A minibinder against a Kiritimatiellaceae transcriptional repressor

A tyrosine sits on a helix of the target, with an arginine beside it and another a turn away. Together with a nearby valine and the lysine-rich start of the chain, these residues offer a binder both nonpolar surface and positive charge. The target is a transcriptional repressor from a Kiritimatiellaceae bacterium, possibly just one domain of it, and the binder is a 90-residue minibinder.

Target sequence: MKKQRTTQQRKVIEEICFSSTCPLSIDDIESRGKEILATLNRVTVYRNLNRMVDAGELTRFSHPEKGTLYEQANRPHHHHFFCKTCEATFELPGCGLSLKKQTPAGFIVEGHEVFLNGVCAACAS

Starting binder: QNYEFRPVTILSATLISEDEDDGYIYEYEATVELDGVTYTGTLTIDSEDPEDYEEELTGATAEVMTDDKGVYASLSENEDYGFKLEEIPQ

In silico complex, binder last:
Amino acid sequence: MKKQRTTQQRKVIEEICFSSTCPLSIDDIESRGKEILATLNRVTVYRNLNRMVDAGELTRFSHPEKGTLYEQANRPHHHHFFCKTCEATFELPGCGLSLKKQTPAGFIVEGHEVFLNGVCAACAS
Amino acid sequence: QNYEFRPVTILSATLISEDEDDGYIYEYEATVELDGVTYTGTLTIDSEDPEDYEEELTGATAEVMTDDKGVYASLSENEDYGFKLEEIPQ
């Protein structure tokens, strides 16, 4: 089988993931990607997301209401805010929580997630 | 969580559309079998040399995944050649 150039779909997926300021679901990525490249297919999105997570370029996490979300890896520690009115997800920088002081001796903490739910400023006005 | 891909073999591929003026875009109707069920889908290939893709696609390996939106496959040798599958009524 002749190898076809694959850079269009990969580039579109990467641009969406690395330009976004909020976590994205696969549906978000597929929908935005099809606006740029109508032939973008869902399985290719899955494969590229898996590859980028395995390579440490993206972080994948589960949100209670939005399901699996993807965001850029290696970012400063932050939390996620979900607005129940507009359903947007926002990043909240910083963390004052000291988990090492509350972790039993010998436990290895590999990470944590904090999700805040509420109404964003735009929806609260 | 990683979605699981399962290998399948393309049982048949038939050229159903070609448009050489539009960047050599070719559409193939391809069939696969998964768990005793036959699926069909339209695979779009853009290539400068379209010859014999029906023979190359028939018997090629694809990988299938299923999620809440449906059943999807992509070619094992070219992951960007993917397509949505629909069950063929028996």

All structures here are computed, and every effect on binding is judged from those models rather than measured. Each variant is built from and compared with the best design so far, called the template. Changes always refer to the binder.

The Y3D and A73G variant is predicted to be neither stronger nor weaker than the starting design. The binder's loop residue Tyr3 rests against target Tyr46, while Ala73, on a strand, grazes target Val43. Both changes remove nonpolar surface, but the variant cannot be placed reliably on the target, so the tie is uncertain. The template stays.

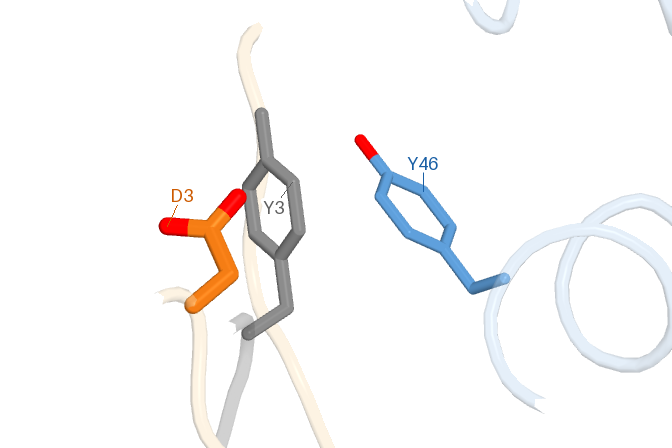
Y3D near target Tyr46, with the old side chain in gray, the new one in orange and target residues in blue. The close-ups each come from a single predicted structure, whose polar contacts are dashed; only those that persist from model to model count as bonds in the text.

As for S74N, the binder is expected to bind about as well as before. Its strand residue Ser74 lies against target Val43 and hydrogen-bonds to Arg47. Asparagine does both and also leans on Arg47, so either small polar side chain seems able to do the job. Serine is retained.

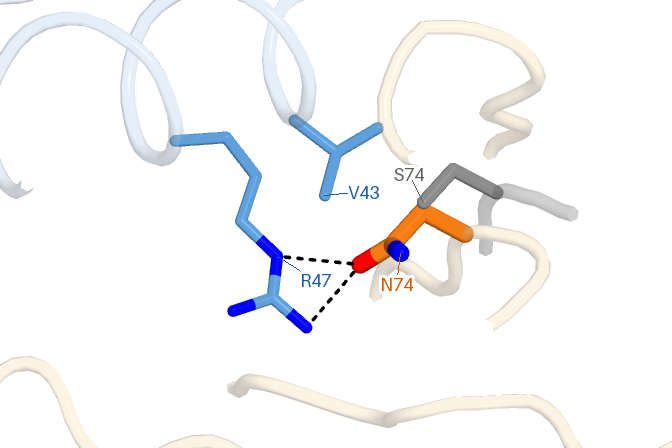
S74N with target Val43 and Arg47.

For the binder carrying M65I, modelled association is favored over the template. Met65, on a strand, covers target Val43 and Tyr46, whereas isoleucine contacts only Tyr46. Elsewhere, binder Phe5 gains contact with Tyr46, and binder Ile45 and Glu56 reach target Met1. The shorter, branched side chain may let the surrounding surfaces settle together. This becomes the template.

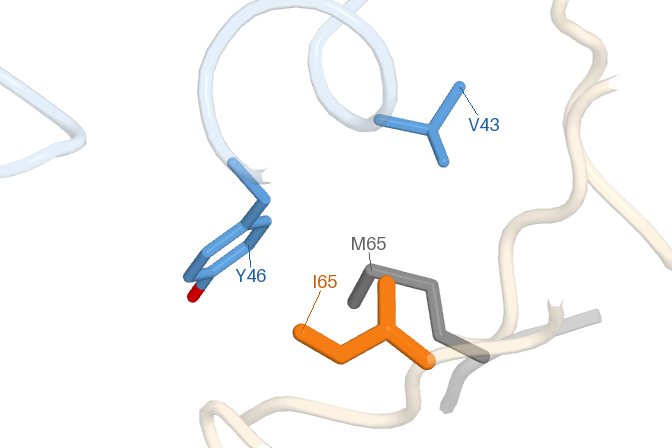
M65I with target Val43 and Tyr46.

D68H raises the predicted affinity. In its binder loop, Asp68 forms a salt bridge with target Arg42 but also lies near the like-charged Asp27. Histidine gives up the bridge, hydrogen-bonds to Asp27 and rests against it. Turning a repulsion into a hydrogen bond plausibly outweighs that loss, even though binder Lys69 now sits close to the positive Arg42. The change is carried forward.

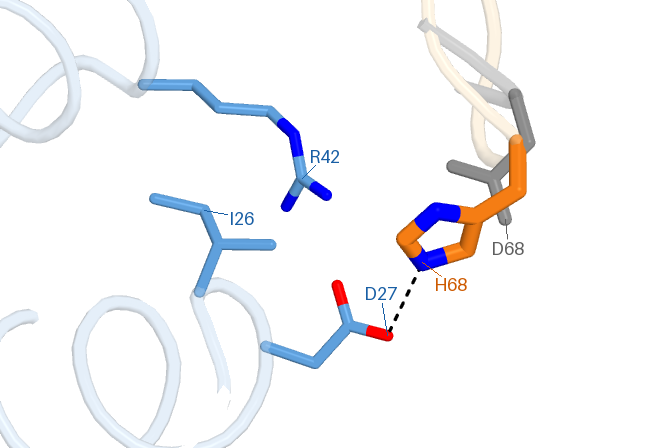
D68H with target Ile26, Asp27 and Arg42.

With K69N in place, computed binding is about the same as for the template. The loop residue Lys69 lies against target Asp27 and Arg42, while asparagine only brushes Arg42. Lost contact and relief from charge repulsion may cancel. The template is unchanged.

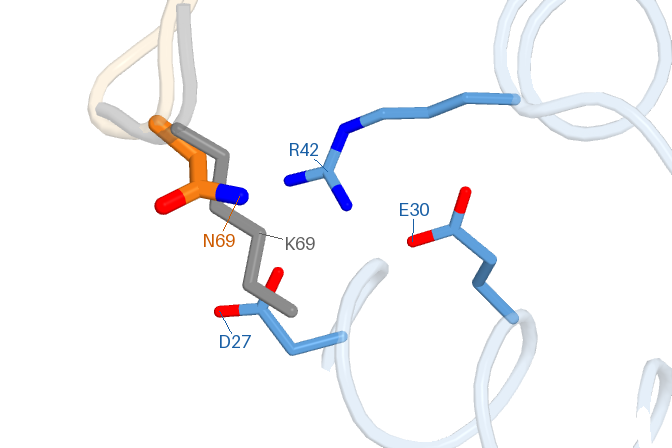
K69N with target Asp27, Glu30 and Arg42.

The Y53W variant is modelled as neither a stronger nor a weaker binder. Tyr53, in a binder loop, makes only glancing contact with target Met1, and tryptophan finds no lasting partner. There is apparently little to lose here, and the larger ring is not adopted.

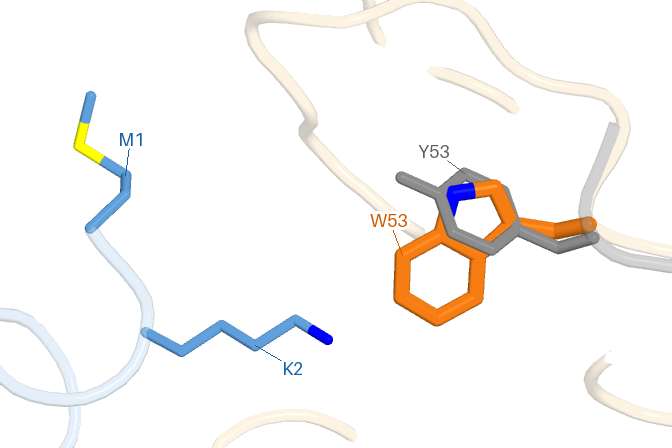
Y53W near target Met1 and Lys2.

As for K69Y, the binder ends up with far worse predicted binding. Like lysine, tyrosine lies against target Asp27 and Arg42, and it adds a hydrogen bond to Asp27. Farther away, binder Asp80 loses its hydrogen bond to target Thr6. These contacts hardly explain so large a drop, though a bulky ring might disturb how the binder sits. Lys69 stays.

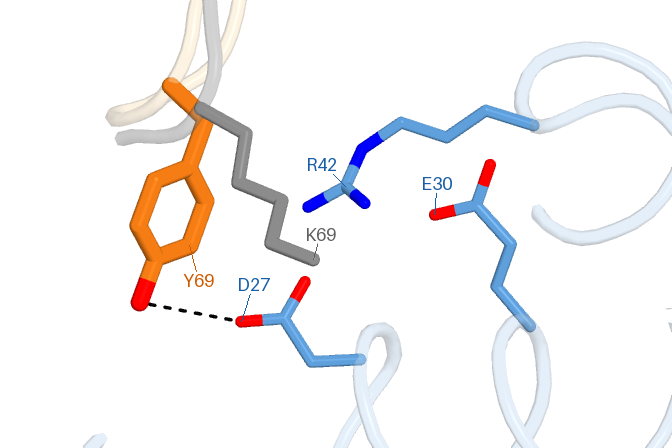
K69Y with target Asp27, Glu30 and Arg42.

For the binder carrying I65M, H68D and E79P, predicted association is strongly disfavored. The first two changes undo the earlier gains beside target Tyr46 and Asp27. The third replaces a loop glutamate whose backbone hydrogen-bonds to target Asn41 and Thr44 and whose side chain pairs with Arg47. Proline has no charge or backbone NH and could distort this loop. No dependable complex emerges, the loss cannot be divided among the changes, and all are dropped.

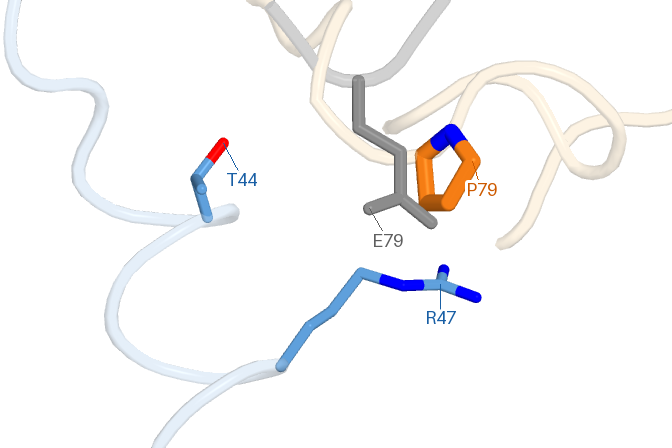
E79P with target Thr44 and Arg47.

S47K with E79Q leaves the expected affinity level. Binder position 47, on a strand, has no stable partner as serine or lysine. Gln79 loses the salt bridge to target Arg47 but still lies against it and keeps the backbone bonds to Asn41 and Thr44. This suggests that the backbone at 79 matters more than the charge. Neither change is kept.

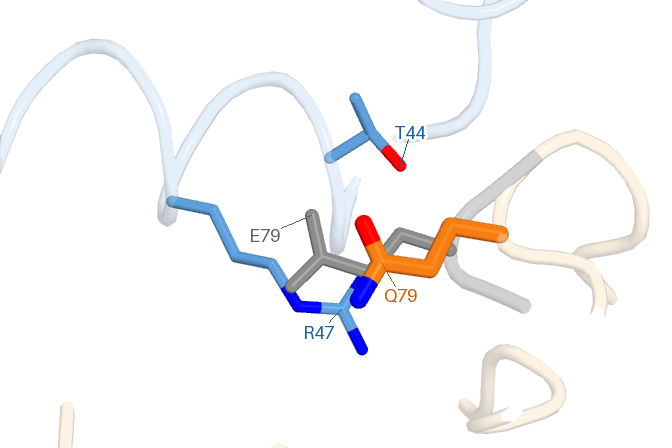
E79Q with target Thr44 and Arg47.

With Y72V in place, modelled binding is much weaker than for the template. The binder's strand residue Tyr72 lies against target Arg42, and an aromatic face is a good partner for arginine's flat, charged end. Valine offers neither the ring nor the reach. The variant's position on the target is uncertain, but this single change points to the tyrosine's importance, and Tyr72 stays.

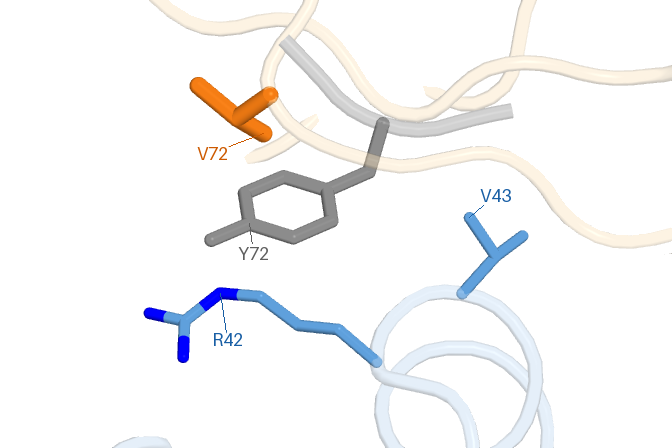
Y72V, laid onto the earlier design's pose, with target Arg42 and Val43.

The S47F, K69Q and Y72M variant is predicted to be a far weaker binder. Ser47 has no regular target contact, but Lys69 and Tyr72 both lie against target Arg42. The new contacts cannot be read, because the model finds no reliable arrangement. Losing the ring at 72 would fit the valine result, although the other changes may contribute. The variant is discarded.

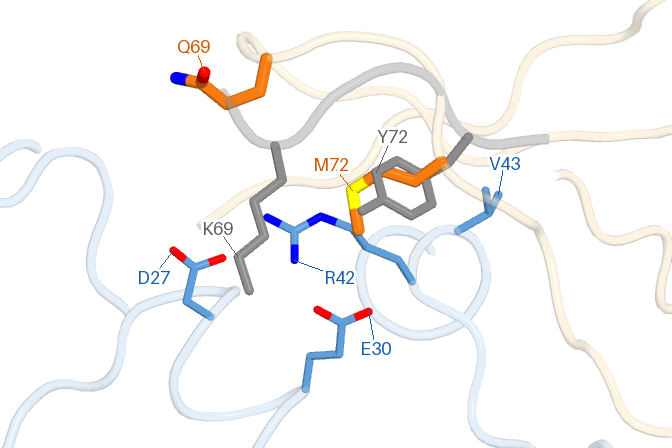
K69Q and Y72M, laid onto the earlier design's pose, with target Asp27, Glu30, Arg42 and Val43.

As for D46S, E48P and N78D, the binder is computed to bind about as well as before. On a binder strand, Ser46 gives up the aspartate's salt bridge to target Arg5. Loop position 48 has no settled contact either way. In another loop, Asn78 skims the target's first residues, whereas aspartate rests on Met1 and hydrogen-bonds to the Lys2 backbone. Gain and loss may balance, and the template stands.

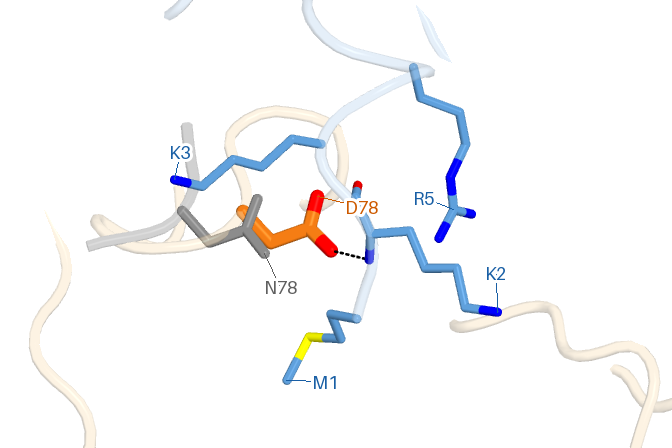
N78D with target Met1, Lys2, Lys3 and Arg5.

For the binder carrying I65V, predicted association is on par with the template. Valine, also branched near the backbone, keeps the contact with target Tyr46. Compact shape seems to count for more here than isoleucine's extra carbon. Ile65 remains.

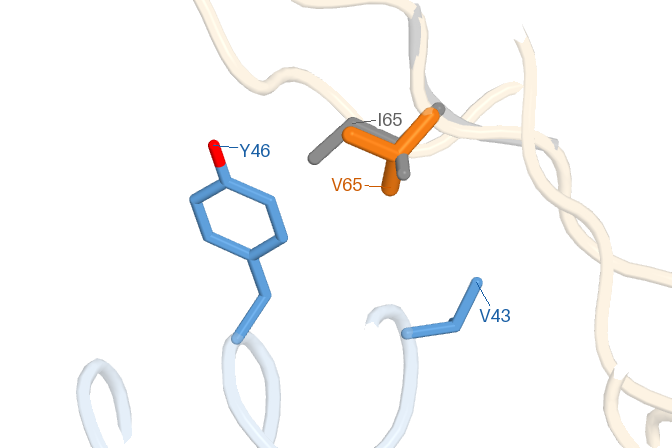
I65V with target Val43 and Tyr46.

I45L leaves the modelled affinity essentially unchanged. In this template the strand residue Ile45 has no persistent target contact. Leucine just reaches target Met1, and binder Asn78 also settles against it. Such small additions at the chain's end appear to be worth little, and the change is not kept.

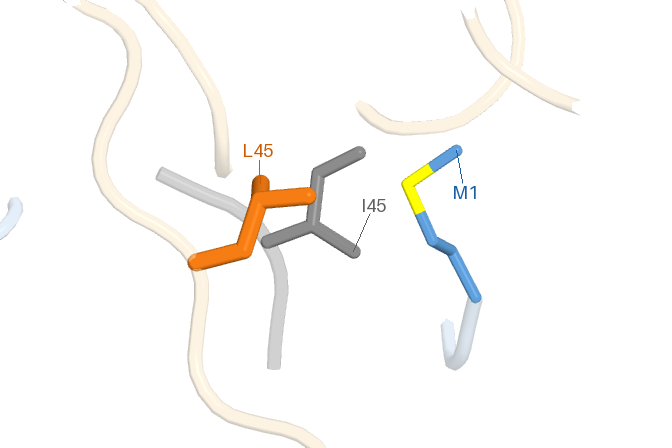
I45L near target Met1.

With E63D and K69D in place, binding is predicted to be stronger than for the template. Asp63, on a strand, preserves the glutamate's salt bridge to target Arg47. Asp69 touches target Arg42 only lightly and removes the lysine's like charge. Binder Asp80 also trades its hydrogen bond to target Thr6 for one to the Gln4 backbone. An acid may suit the surroundings of Arg42, but neutral Asn69 brought no gain and neither change is tested alone, so credit goes to the pair. Both enter the template.

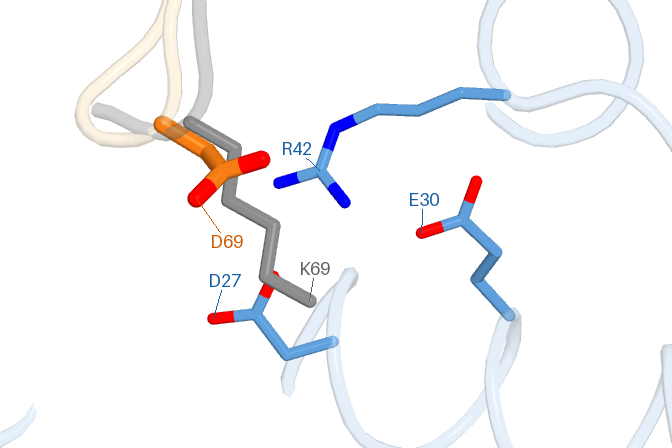
K69D with target Asp27, Glu30 and Arg42.

The N2H and D67S variant is expected to be the weaker binder. The binder's loop residue Asn2 contacts target Asn50 and hydrogen-bonds to Asp54 and Arg60, while histidine merely grazes Arg60. On a strand, Ser67 keeps the aspartate's contacts with target Tyr46 but reduces the Arg42 salt bridge to a hydrogen bond. Binder Asp69 now pairs with Arg42, at the price of approaching target Asp27. Either change could explain the decline, and neither is retained.

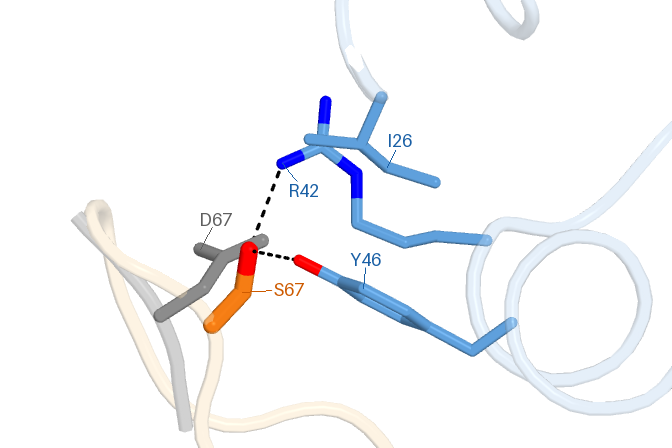
D67S with target Ile26, Arg42 and Tyr46.

As for D69Y, S74V and Y81W, the binder ends up binding far worse in the prediction. In the template, Asp69 skims target Arg42, Ser74 rests on Val43, and the strand residue Tyr81 covers Met1 and Lys2 while hydrogen-bonding to the Lys2 backbone. The variant yields no trustworthy complex. Tyrosine at 69 has already fared poorly, but the loss of the hydroxyls at 74 and 81 could also matter. The template stays.

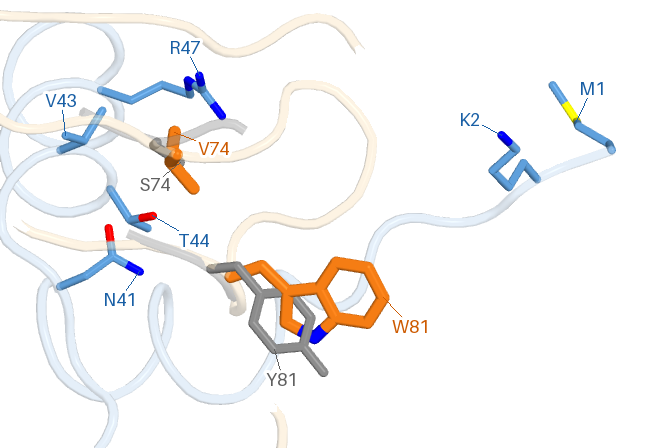
S74V and Y81W with target Met1, Lys2, Asn41, Val43, Thr44 and Arg47.

For the binder carrying F5P, S76K and D80R, computed association is favored over the template. All three lie in loops. Pro5 largely gives up the phenylalanine's contacts with target Val43, Tyr46 and Arg47, and position 76 stays without a steady partner. Arg80 loses the aspartate's hydrogen bonds to target Gln4 and Gln9 but stretches along Lys2, Lys3, Gln4 and Thr39, despite the like charge of Lys2. Binder Ile65 now reaches Val43, and the backbone of binder Asn2 bonds to Asn50, although its bond to Asp54 is lost. The interface may be reseating as a whole, and no one change can claim the gain. This is the new template.

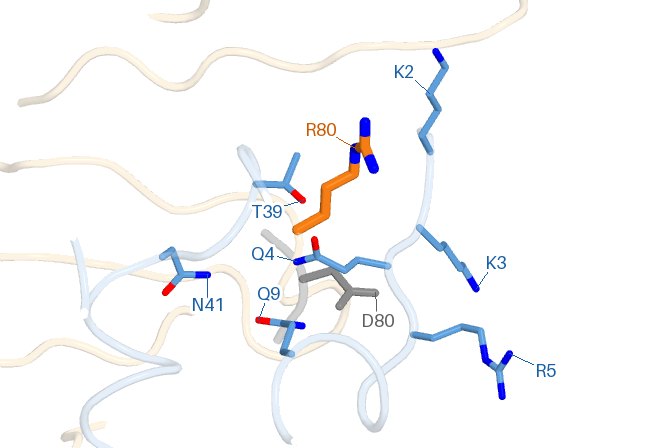
D80R with target Lys2, Lys3, Gln4, Arg5, Gln9, Thr39 and Asn41.

E4D, S47H and R80N together lower the predicted affinity sharply. Asp4 withdraws from the like-charged target Asp54, and His47 loses the serine's faint contact with Met1 and Lys2. Asn80 replaces the arginine's broad contact with hydrogen bonds to target Lys2, Thr6 and Gln9 and contact with Arg5. Meanwhile, binder Asn2 and Tyr3 lose their backbone bonds to target Asn50, and Tyr3 its bond to Thr68. New contacts from binder Tyr3 and His68 apparently fail to compensate, and the cause is not isolated. These changes are dropped.

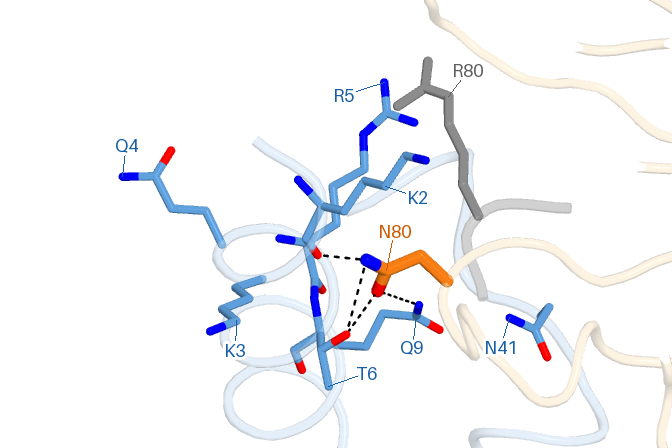
R80N with target Lys2, Lys3, Gln4, Arg5, Thr6, Gln9 and Asn41.

The best design overall carries F5P, E63D, M65I, D68H, K69D, S76K and D80R. It is predicted to bind far better than the starting design, and its interface is modelled with confidence.

Final binder: QNYEPRPVTILSATLISEDEDDGYIYEYEATVELDGVTYTGTLTIDSEDPEDYEEELTGATADVITDHDGVYASLKENERYGFKLEEIPQ

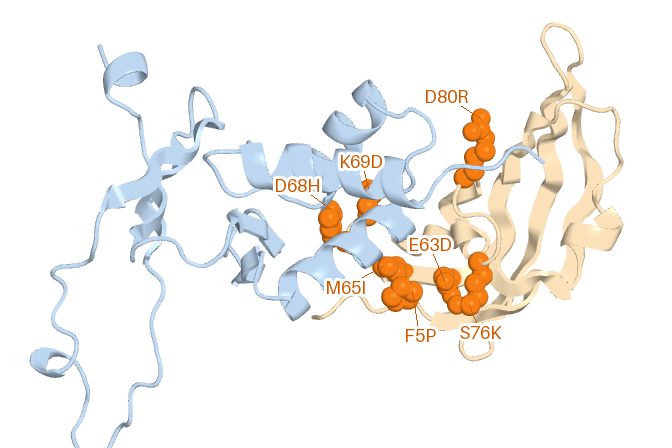
The final complex, with the target in pale blue, the binder in pale orange and side chains that differ from the start as orange spheres.

The predictions favor a binder built around the target's helical residues Arg42, Val43, Tyr46 and Arg47. The clearest preferences are an aromatic ring at binder position 72 against Arg42, a compact branched side chain at 65 against Tyr46, and histidine rather than aspartate at 68 beside Asp27. The best design also places acids at 63 and 67 to pair with Arg47 and Arg42, and a small polar residue at 74 beside Val43. At 79, backbone hydrogen bonding appears more important than charge.

At the edges, the favored design uses Asn2 and Tyr3 to hold target Asn50, and Arg80 and Tyr81 to cover the start of the target chain, though their separate contributions are untested. The models argue against shrinking Tyr72 or putting tyrosine at 69, and, less certainly, against proline at 79 or serine in place of Asp67.